Interviewer: A tyrosine on one of the target's helices hydrogen-bonds to two different antibody loops at once. The target is a DUF3303 domain-containing protein from Burkholderiaceae, and the binder is an antibody Fv.

Target: MTKLWMLNIQGPDDVVAAPSKEDADKVASAFNAYWSAYLAKQRAQSVADGRNPDHWPTVTAVVIEWDGSASEHAESVAKYWPEYAEYLKFDAARTGASS

Starting design: VH: EVQLVESGGGLVQPGGSLRLSCAASGFSLTVSLMNWVRQAPGKGLEWVGEIHKPVKYVTTHYAESVKGRFTISRDDSKNSLYLQMNSLKTEDTAVYYCARIEPFASLLTDEYEDADPWGQGTTVTVSS VL: DIVMTQTPLSLSVTPGQPASISCKSSQSVLNDFGDTLLNWVLQKPGQSPQRLIYEVSNRASGVPDRFSGSGSGTDFTLKISRVEAEDVGVYYCMQNYLKPTFGQGTKLEIK

The predicted pose of the binder on its target:
Amino acid sequence: MTKLWMLNIQGPDDVVAAPSKEDADKVASAFNAYWSAYLAKQRAQSVADGRNPDHWPTVTAVVIEWDGSASEHAESVAKYWPEYAEYLKFDAARTGASS
Amino acid sequence: EVQLVESGGGLVQPGGSLRLSCAASGFSLTVSLMNWVRQAPGKGLEWVGEIHKPVKYVTTHYAESVKGRFTISRDDSKNSLYLQMNSLKTEDTAVYYCARIEPFASLLTDEYEDADPWGQGTTVTVSS
Amino acid sequence: DIVMTQTPLSLSVTPGQPASISCKSSQSVLNDFGDTLLNWVLQKPGQSPQRLIYEVSNRASGVPDRFSGSGSGTDFTLKISRVEAEDVGVYYCMQNYLKPTFGQGTKLEIK
């Protein structure tokens, strides 16, 4: 039986089904590089404004196995994956944020 | 092709309100750090504000000169960005641009490297 | 807010001659990743602004190699090795380390 995969977005605790593990790994890497950079900017701005930078959450995509039905997986891929695939415009290898 | 098109500019009296629109094509606003930038007649560029909503968190920031009067929003179903301007002053007279300005340009792949687009601008005139 | 100061504010150059524009930030624009978030934007007459140089010295796609950026700390420079007629316009330095802010602009004209 072929395993199904998803991104678990830690922070907001969202899930999004991925078309494959390879796609999930690529998007998670790009997502984490982007969000690391974005949150660092937000924290720096908070400090500059005299506000607590720790107010900003950590946001991390983790690739895990899907535990729902195949039909729910397909529905999630169709509805939500296109937005997350947009993260592939970022190249995690171009920054030190790559893991 | 990546493109931004502003609209909604016009003549308005001081104290009035106006809503600008920015339609994006060739990329999704949902993963983009979008900005409004304005240029008063014969003057330089001035950042107005930004909006980002990559996941359920919406963040906005504004220049002090517009804070409390201007609100940036977006409609993901229309891939469109909006600037609601209230309590307008004569010093708000400017050409208003929408632009994508990411946190680091170096994060963008080679394919997207030249795709931090600016729109053509829309003119707002605040005059009695 | 980070204040960006450009000099000169106006520059008139004979075609084929070099041009140099200075930009100074009121504080560091270096992030925790070692990136210096200083950019140059060009607005040609009657056109929208366009990105020219990002992160001090990287040319945006399609920008001729006669444009070069340099600098460190709070002092940055844009150089044009041989000015051409198509280079006329207003050049802005801009930081996006925090809320974006622009320099006053440097108007480049051809003699």
């Amino acid at each position: 039986m072929t395993k199904l995969w998803m991104l678990n977005i830690q922070g907001p605790d969202d899930v999004v089904a991925a078309p494959s593990k390879e796609d999930a790994d690529k998007v998670a890497s790009a997502f984490n590089a982007y969000w690391s950079a974005y949150l660092a900017k937000q924290r720096a701005q908070s400090v500059a404004d005299g506000r607590n930078p720790d107010h900003w959450p950590t946001v991390t995509a983790v690739v895990i196995e899907w535990d729902g039905s195949a039909s729910e997986h397909a529905e999630s891929v169709a509805k939500y994956w296109p937005e997350y695939a947009e993260y592939l415009k970022f190249d995690a290898a171009r920054t030190g944020a790559s893991s | 092709e990546v493109q931004l098109v502003e609209s909604g500019g016009g003549l308005v009296q001081p104290g009035g309100s106006l809503r600008l629109s920015c339609a994006a094509s060739g990329f999704s606003l949902t993963v983009s750090l979008m900005n409004w930038v304005r240029q008063a007649p014969g003057k330089g560029l001035e950042w107005v504000g930004e909006i980002h909503k990559p996941v359920k968190y919406v963040t906005t920031h504004y220049a002090e000169s517009v804070k409390g009067r201007f609100t940036i929003s977006r409609d993901d179903s229309k891939n469109s960005l909006y600037l609601q301007m209230n309590s307008l002053k004569t010093e708000d007279t400017a050409v208003y641009y929408c632009a994508r300005i990411e946190p680091f340009a170096s994060l963008l792949t080679d394919e997207y490297e030249d795709a931090d687009p600016w729109g053509q601008g829309t003119t707002v005139t605040v005059s009695s | 807010d980070i204040v960006m100061t450009q000099t000169p504010l106006s520059l008139s150059v004979t075609p084929g001659q070099p041009a140099s524009i200075s930009c100074k930030s009121s504080q560091s624009v270096l992030n925790d990743f070692g990136d210096t978030l200083l950019n140059w934007v060009l607005q040609k007459p009657g056109q929208s602004p366009q990105r020219l140089i990002y992160e001090v010295s990287n040319r945006a796609s399609g920008v001729p190699d006669r444009f070069s950026g340099s600098g460190s700390g709070t002092d940055f420079t844009l150089k044009i090795s041989r000015v051409e007629a198509e280079d006329v316009g207003v050049y802005y330095c801009m930081q996006n380390y925090l809320k974006p802010t622009f320099g006053q602009g440097t108007k480049l004209e051809i003699k």

What surrounds that tyrosine?

Designer: It is Y34, held by H:H52 and H:E102. H: and L: mark the heavy and light chains, each numbered sequentially, and target residues have no prefix. CDR-H2 meets an aromatic patch around W35, CDR-H3 runs along K89 and F90, and the light chain covers the helix from A37 to Q45. All structures and outcomes here are computed rather than measured, so changes in binding reflect how a model rates each predicted interface.

Interviewer: The first round is H:E102I+H:L107Q+H:T109I, all in CDR-H3. What happens?

Designer: It underperforms in silico, so the starting design remains the parent sequence. H:I102 still touches F90 but cannot hydrogen-bond to Y34. H:Q107 gives up leucine's packing and its backbone bond to D91, while H:I109 loses the bonds to K89. The loop seems to loosen, though no single mutation can be blamed.

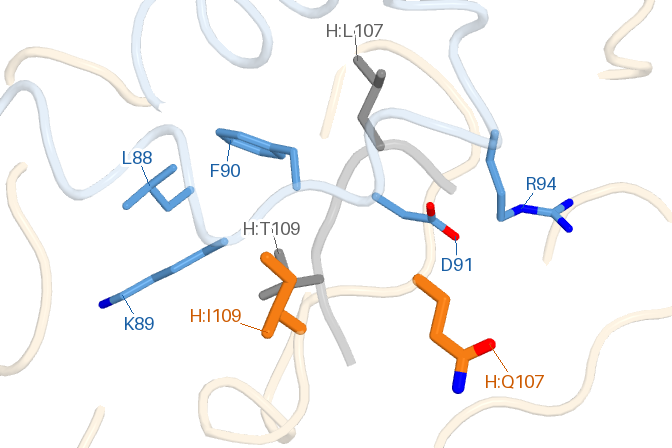
H:L107Q and H:T109I near K89, F90 and D91, with the old binder laid onto the new pose, old side chains gray, new ones orange and target residues blue. In every panel, a dashed line is a polar contact in that particular model; the text counts only contacts that most of the models share.

Interviewer: What about H:T30R+H:H52Y+L:Y97D?

Designer: The modelled interaction gets much weaker. In the parent sequence, H:T30 rests on E83, H:H52 on Y34 and Y38, and L:Y97 on A44. The variant cannot be placed reliably, so its contacts offer no explanation.

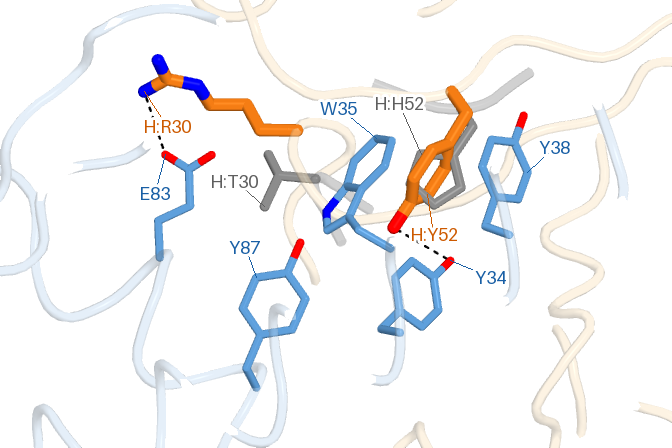
H:H52Y and H:T30R with target residues Y34, W35, Y38 and E83.

Interviewer: And L:L98D alone, in CDR-L3?

Designer: It underperforms by a wide margin in silico. Leucine lies against A44 and Q45, and no dependable pose emerges with aspartate. I infer that this stretch of helix suits a nonpolar side chain better than a short, charged one that is costly to strip of water.

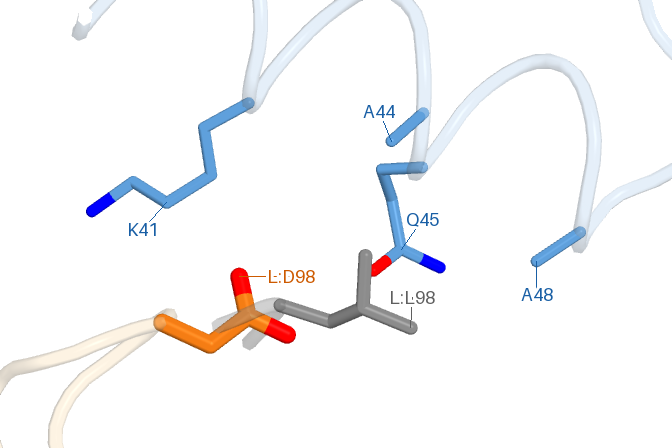
L:L98D with K41, A44, Q45 and A48.

Interviewer: How does H:L107N+L:N96Y fare?

Designer: The modelled interaction weakens. H:N107 has no stable contact, whereas leucine reaches Y34, F90, D91 and T95. The light-chain residue only grazes K41 either way, so the lost leucine is the likelier cause.

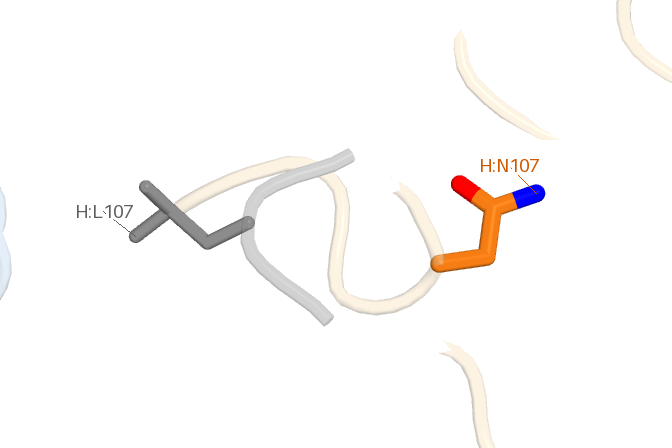
H:L107N, with the old binder laid onto the new pose.

Interviewer: What does H:P54R do in CDR-H2?

Designer: It underperforms the parent sequence in silico. Arginine keeps proline's contact with W35 and adds P57, while H:Y57 comes away from P12. A positive charge may sit poorly in such nonpolar surroundings.

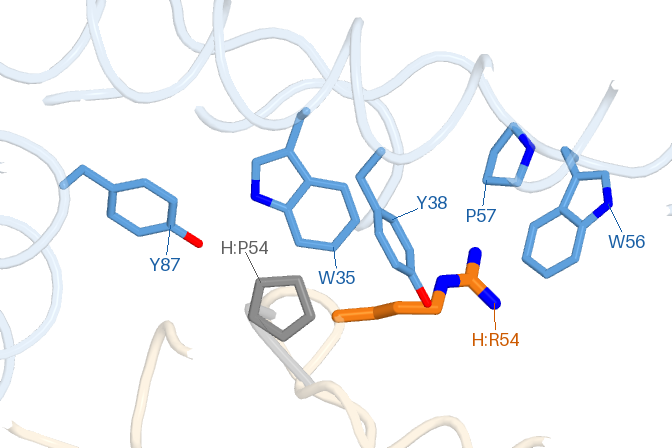
H:P54R beside W35, W56 and P57.

Interviewer: And H:E102Y+L:F33W?

Designer: That pair gives a weaker modelled interaction. In CDR-L1, tryptophan adds S36 to the contacts with A37 and A40. But H:Y102 keeps only F90, dropping the bond to Y34, and the salt bridge from H:E50 to K41 disappears. The losses may outweigh the larger ring's reach.

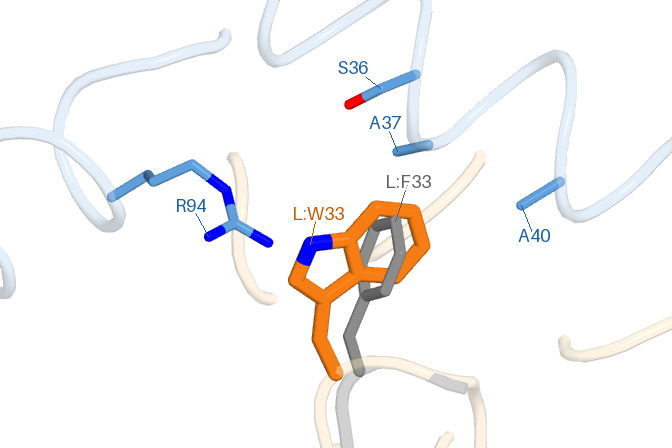
L:F33W beside S36, A37, A40 and R94.

Interviewer: What comes of H:S28H+H:S32Q+H:E102F?

Designer: In silico, it underperforms. H:H28 gains a backbone hydrogen bond with E86, and H:Q32 stays at the fringe, like the serine. H:F102 lies against K89 and F90 but has no polar group for Y34, which again casts suspicion on removing that acid.

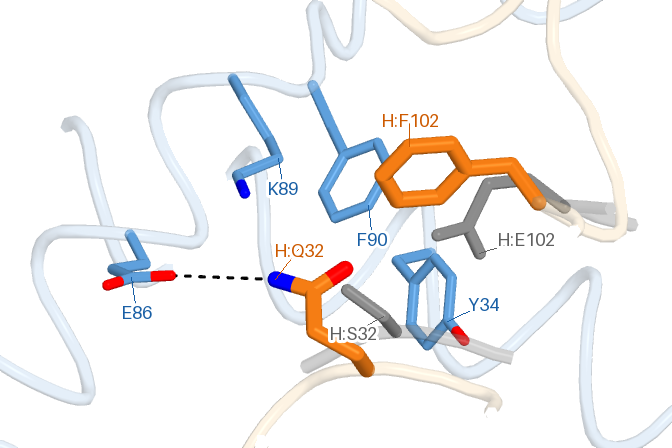
H:E102F and H:S32Q with Y34, E86, K89 and F90.

Interviewer: How about H:P54S+H:T59Y+H:L107I?

Designer: The modelled interaction is about unchanged, and the parent sequence stays. H:S54 still touches W35, and H:Y59 extends from W56 to W35, Y38 and L39. Meanwhile, H:I107 retains only F90, and H:K56 loses its salt bridge to D14. Gains and losses plausibly cancel.

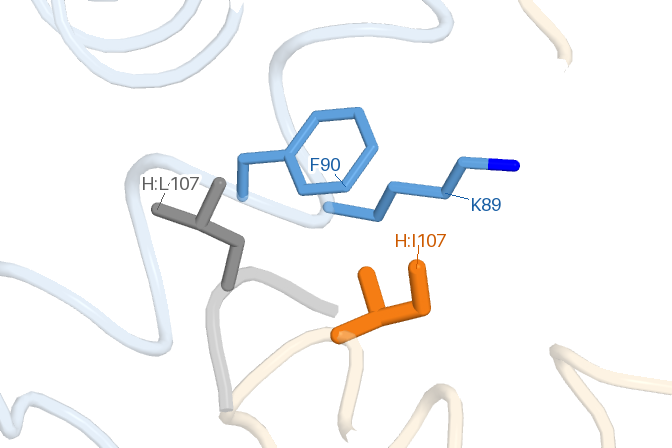
H:L107I near K89 and F90, with the old binder laid onto the new pose.

Interviewer: And H:E102R+H:P103R+L:F33L?

Designer: It heavily underperforms in silico, with no trustworthy pose to inspect. The mutations reverse the charge on a partner of Y34, replace a proline that has no lasting contact, and remove the ring lying on A37 and A40. Two more positive charges in a loop near K89 could be unfavorable, but that is conjecture.

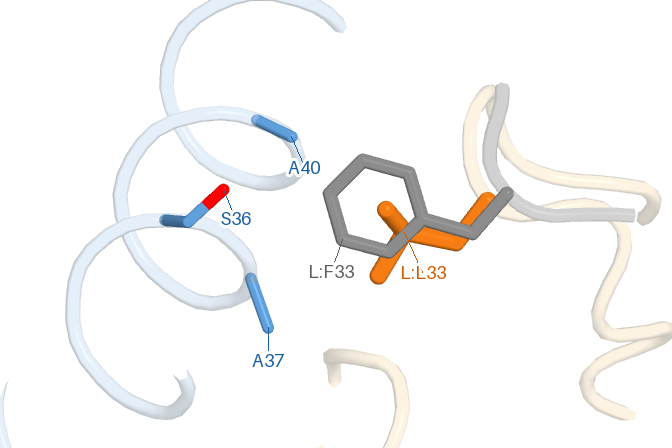
L:F33L near S36, A37 and A40, with the variant laid onto the earlier design's pose.

Interviewer: What about H:T30S+H:Y112W?

Designer: It roughly ties in silico and is not kept. H:S30 touches E83 as threonine does, and H:W112 takes over tyrosine's contact with K89. Similar side chains appear to do similar jobs here.

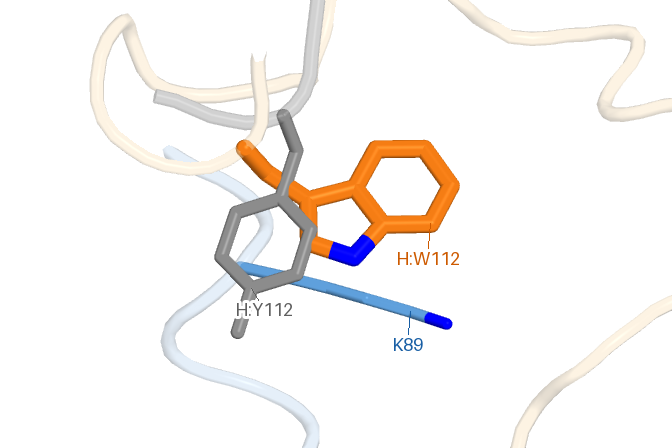
H:Y112W beside K89.

Interviewer: What does H:P54F do?

Designer: It outperforms in silico and becomes the parent sequence. Where proline touches only W35, phenylalanine also reaches L39, P57 and V59. Elsewhere, H:K53 gains a salt bridge to E83 as H:E50 loses its bridge to K41. This mutation comes alone and earns the credit, probably because a large, uncharged ring fills out the hydrophobic patch.

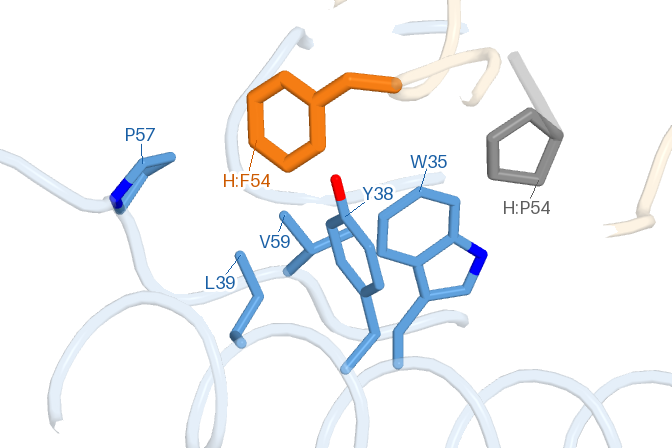
H:P54F among W35, L39, P57 and V59, with the old binder laid onto the new pose.

Interviewer: On that background, how does H:E102D+H:L108E fare?

Designer: The modelled interaction gets stronger, and both mutations carry forward. The contacts explain this poorly: H:D102 keeps F90 but lacks the bond to Y34, and H:E108 loses leucine's contact with F90. However, H:F104 now settles against Y34 and F90, and H:T30 hydrogen-bonds to E83, so the benefit may be indirect.

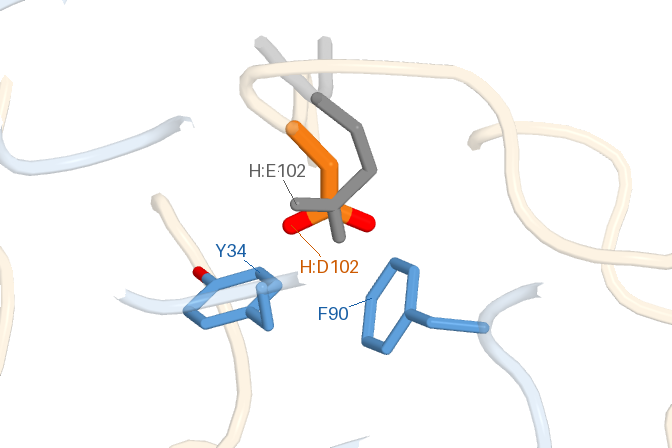
H:E102D with Y34 and F90.

Interviewer: And H:S32T+H:P103V+H:S106E?

Designer: This variant outperforms in silico, making it the new parent sequence. By now H:P103 touches Y34, A37 and Y38, and valine adds K41. H:E106 keeps serine's contacts with K89 and F90 and forms a salt bridge to K89, while H:T32 remains marginal. H:D102 also picks up the hydrogen bond to Y34. Both packing and charge pairing may help, but their shares cannot be separated.

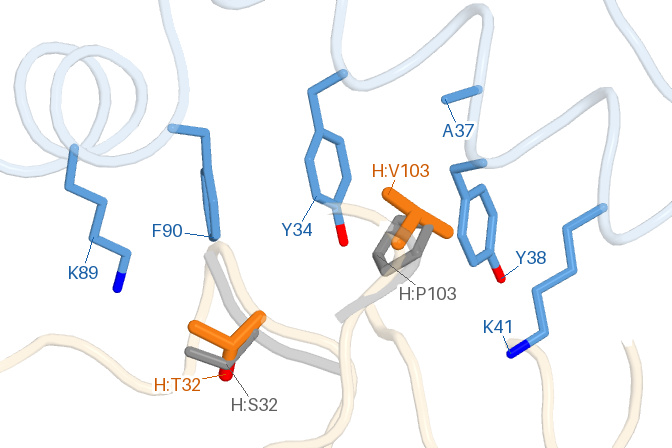
H:P103V and H:S32T with Y34, A37, Y38, K41 and K89.

Interviewer: What happens with H:T30Y+L:Y97W?

Designer: The modelled interaction gets weaker. L:W97 rests on K41 and A44, which tyrosine only brushes, but H:Y30 loses threonine's hydrogen bond to E83. H:V103 also leaves K41 and L:F33 leaves A40, suggesting that the added bulk displaces existing contacts.

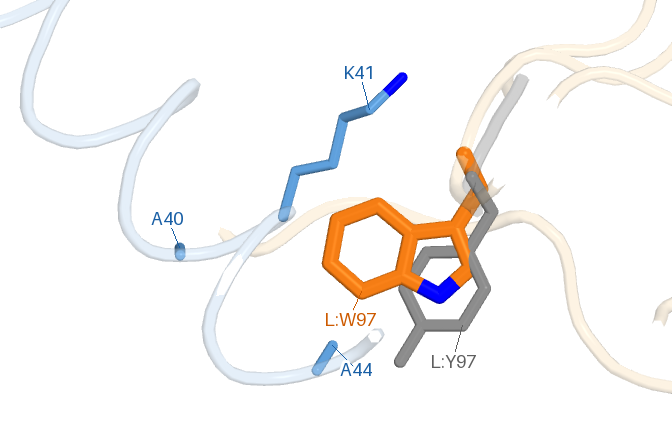
L:Y97W beside A40, K41 and A44.

Interviewer: And H:V55F+H:D102V?

Designer: It underperforms in silico. H:F55 spreads from P12 onto I9, F31, W35 and V59, but H:F54 loses I9 and F31, as though the rings compete for one space. H:V102 loses Y34 and scarcely reaches F90. Either mutation could be responsible.

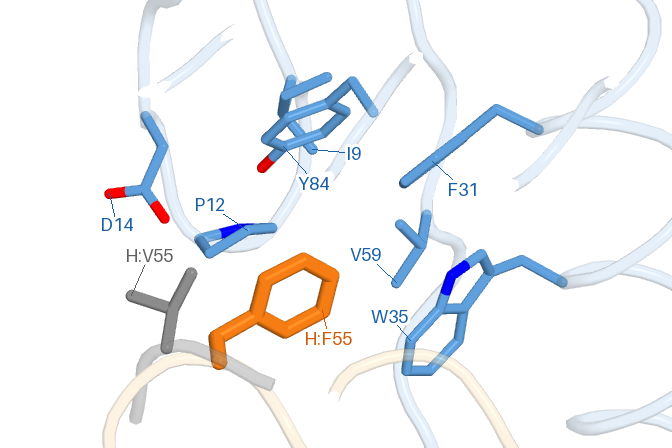
H:V55F among I9, P12, F31, W35 and V59.

Interviewer: Which design comes out best overall?

Designer: The one carrying H:S32T+H:P54F+H:E102D+H:P103V+H:S106E+H:L108E. It far outperforms the start in silico, and its interface is predicted with confidence.

Final design: VH: EVQLVESGGGLVQPGGSLRLSCAASGFSLTVTLMNWVRQAPGKGLEWVGEIHKFVKYVTTHYAESVKGRFTISRDDSKNSLYLQMNSLKTEDTAVYYCARIDVFAELETDEYEDADPWGQGTTVTVSS VL: DIVMTQTPLSLSVTPGQPASISCKSSQSVLNDFGDTLLNWVLQKPGQSPQRLIYEVSNRASGVPDRFSGSGSGTDFTLKISRVEAEDVGVYYCMQNYLKPTFGQGTKLEIK

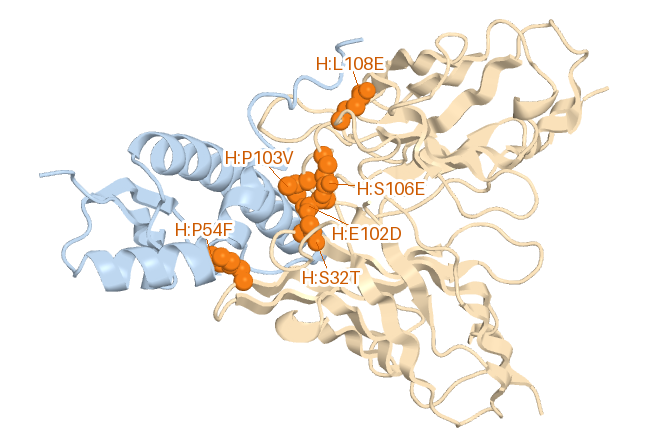
The whole final complex, with the target pale blue, the binder pale orange and side chains that differ from the start as orange spheres.

Interviewer: So what does this target want from a binder?

Designer: The predictions favor a hydrophobic ring at H:54, where phenylalanine ends up against I9, F31, W35 and Y84, and a nonpolar residue such as leucine at L:98, on A44 and Q45. Single mutations support both.

Combined mutations give less certain support to an acid at H:102, which shares Y34 with H:H52, to valine at H:103 against the helix, and to glutamate at H:106 for K89. H:F104 covers Y34 and F90, H:107 seems best kept aliphatic, and H:30 appears to suit a small hydroxyl side chain facing E83. L:D35 and L:E55 form salt bridges with R94, though no round tests them.

The predictions disfavor arginine at H:54 and aspartate at L:98. Every variant that removes the acid at H:102, puts an amide at H:107 or enlarges H:30 also underperforms in silico, as does the one with a second ring beside H:F54. Added bulk seems most useful where it fills open hydrophobic surface without crowding a neighbor.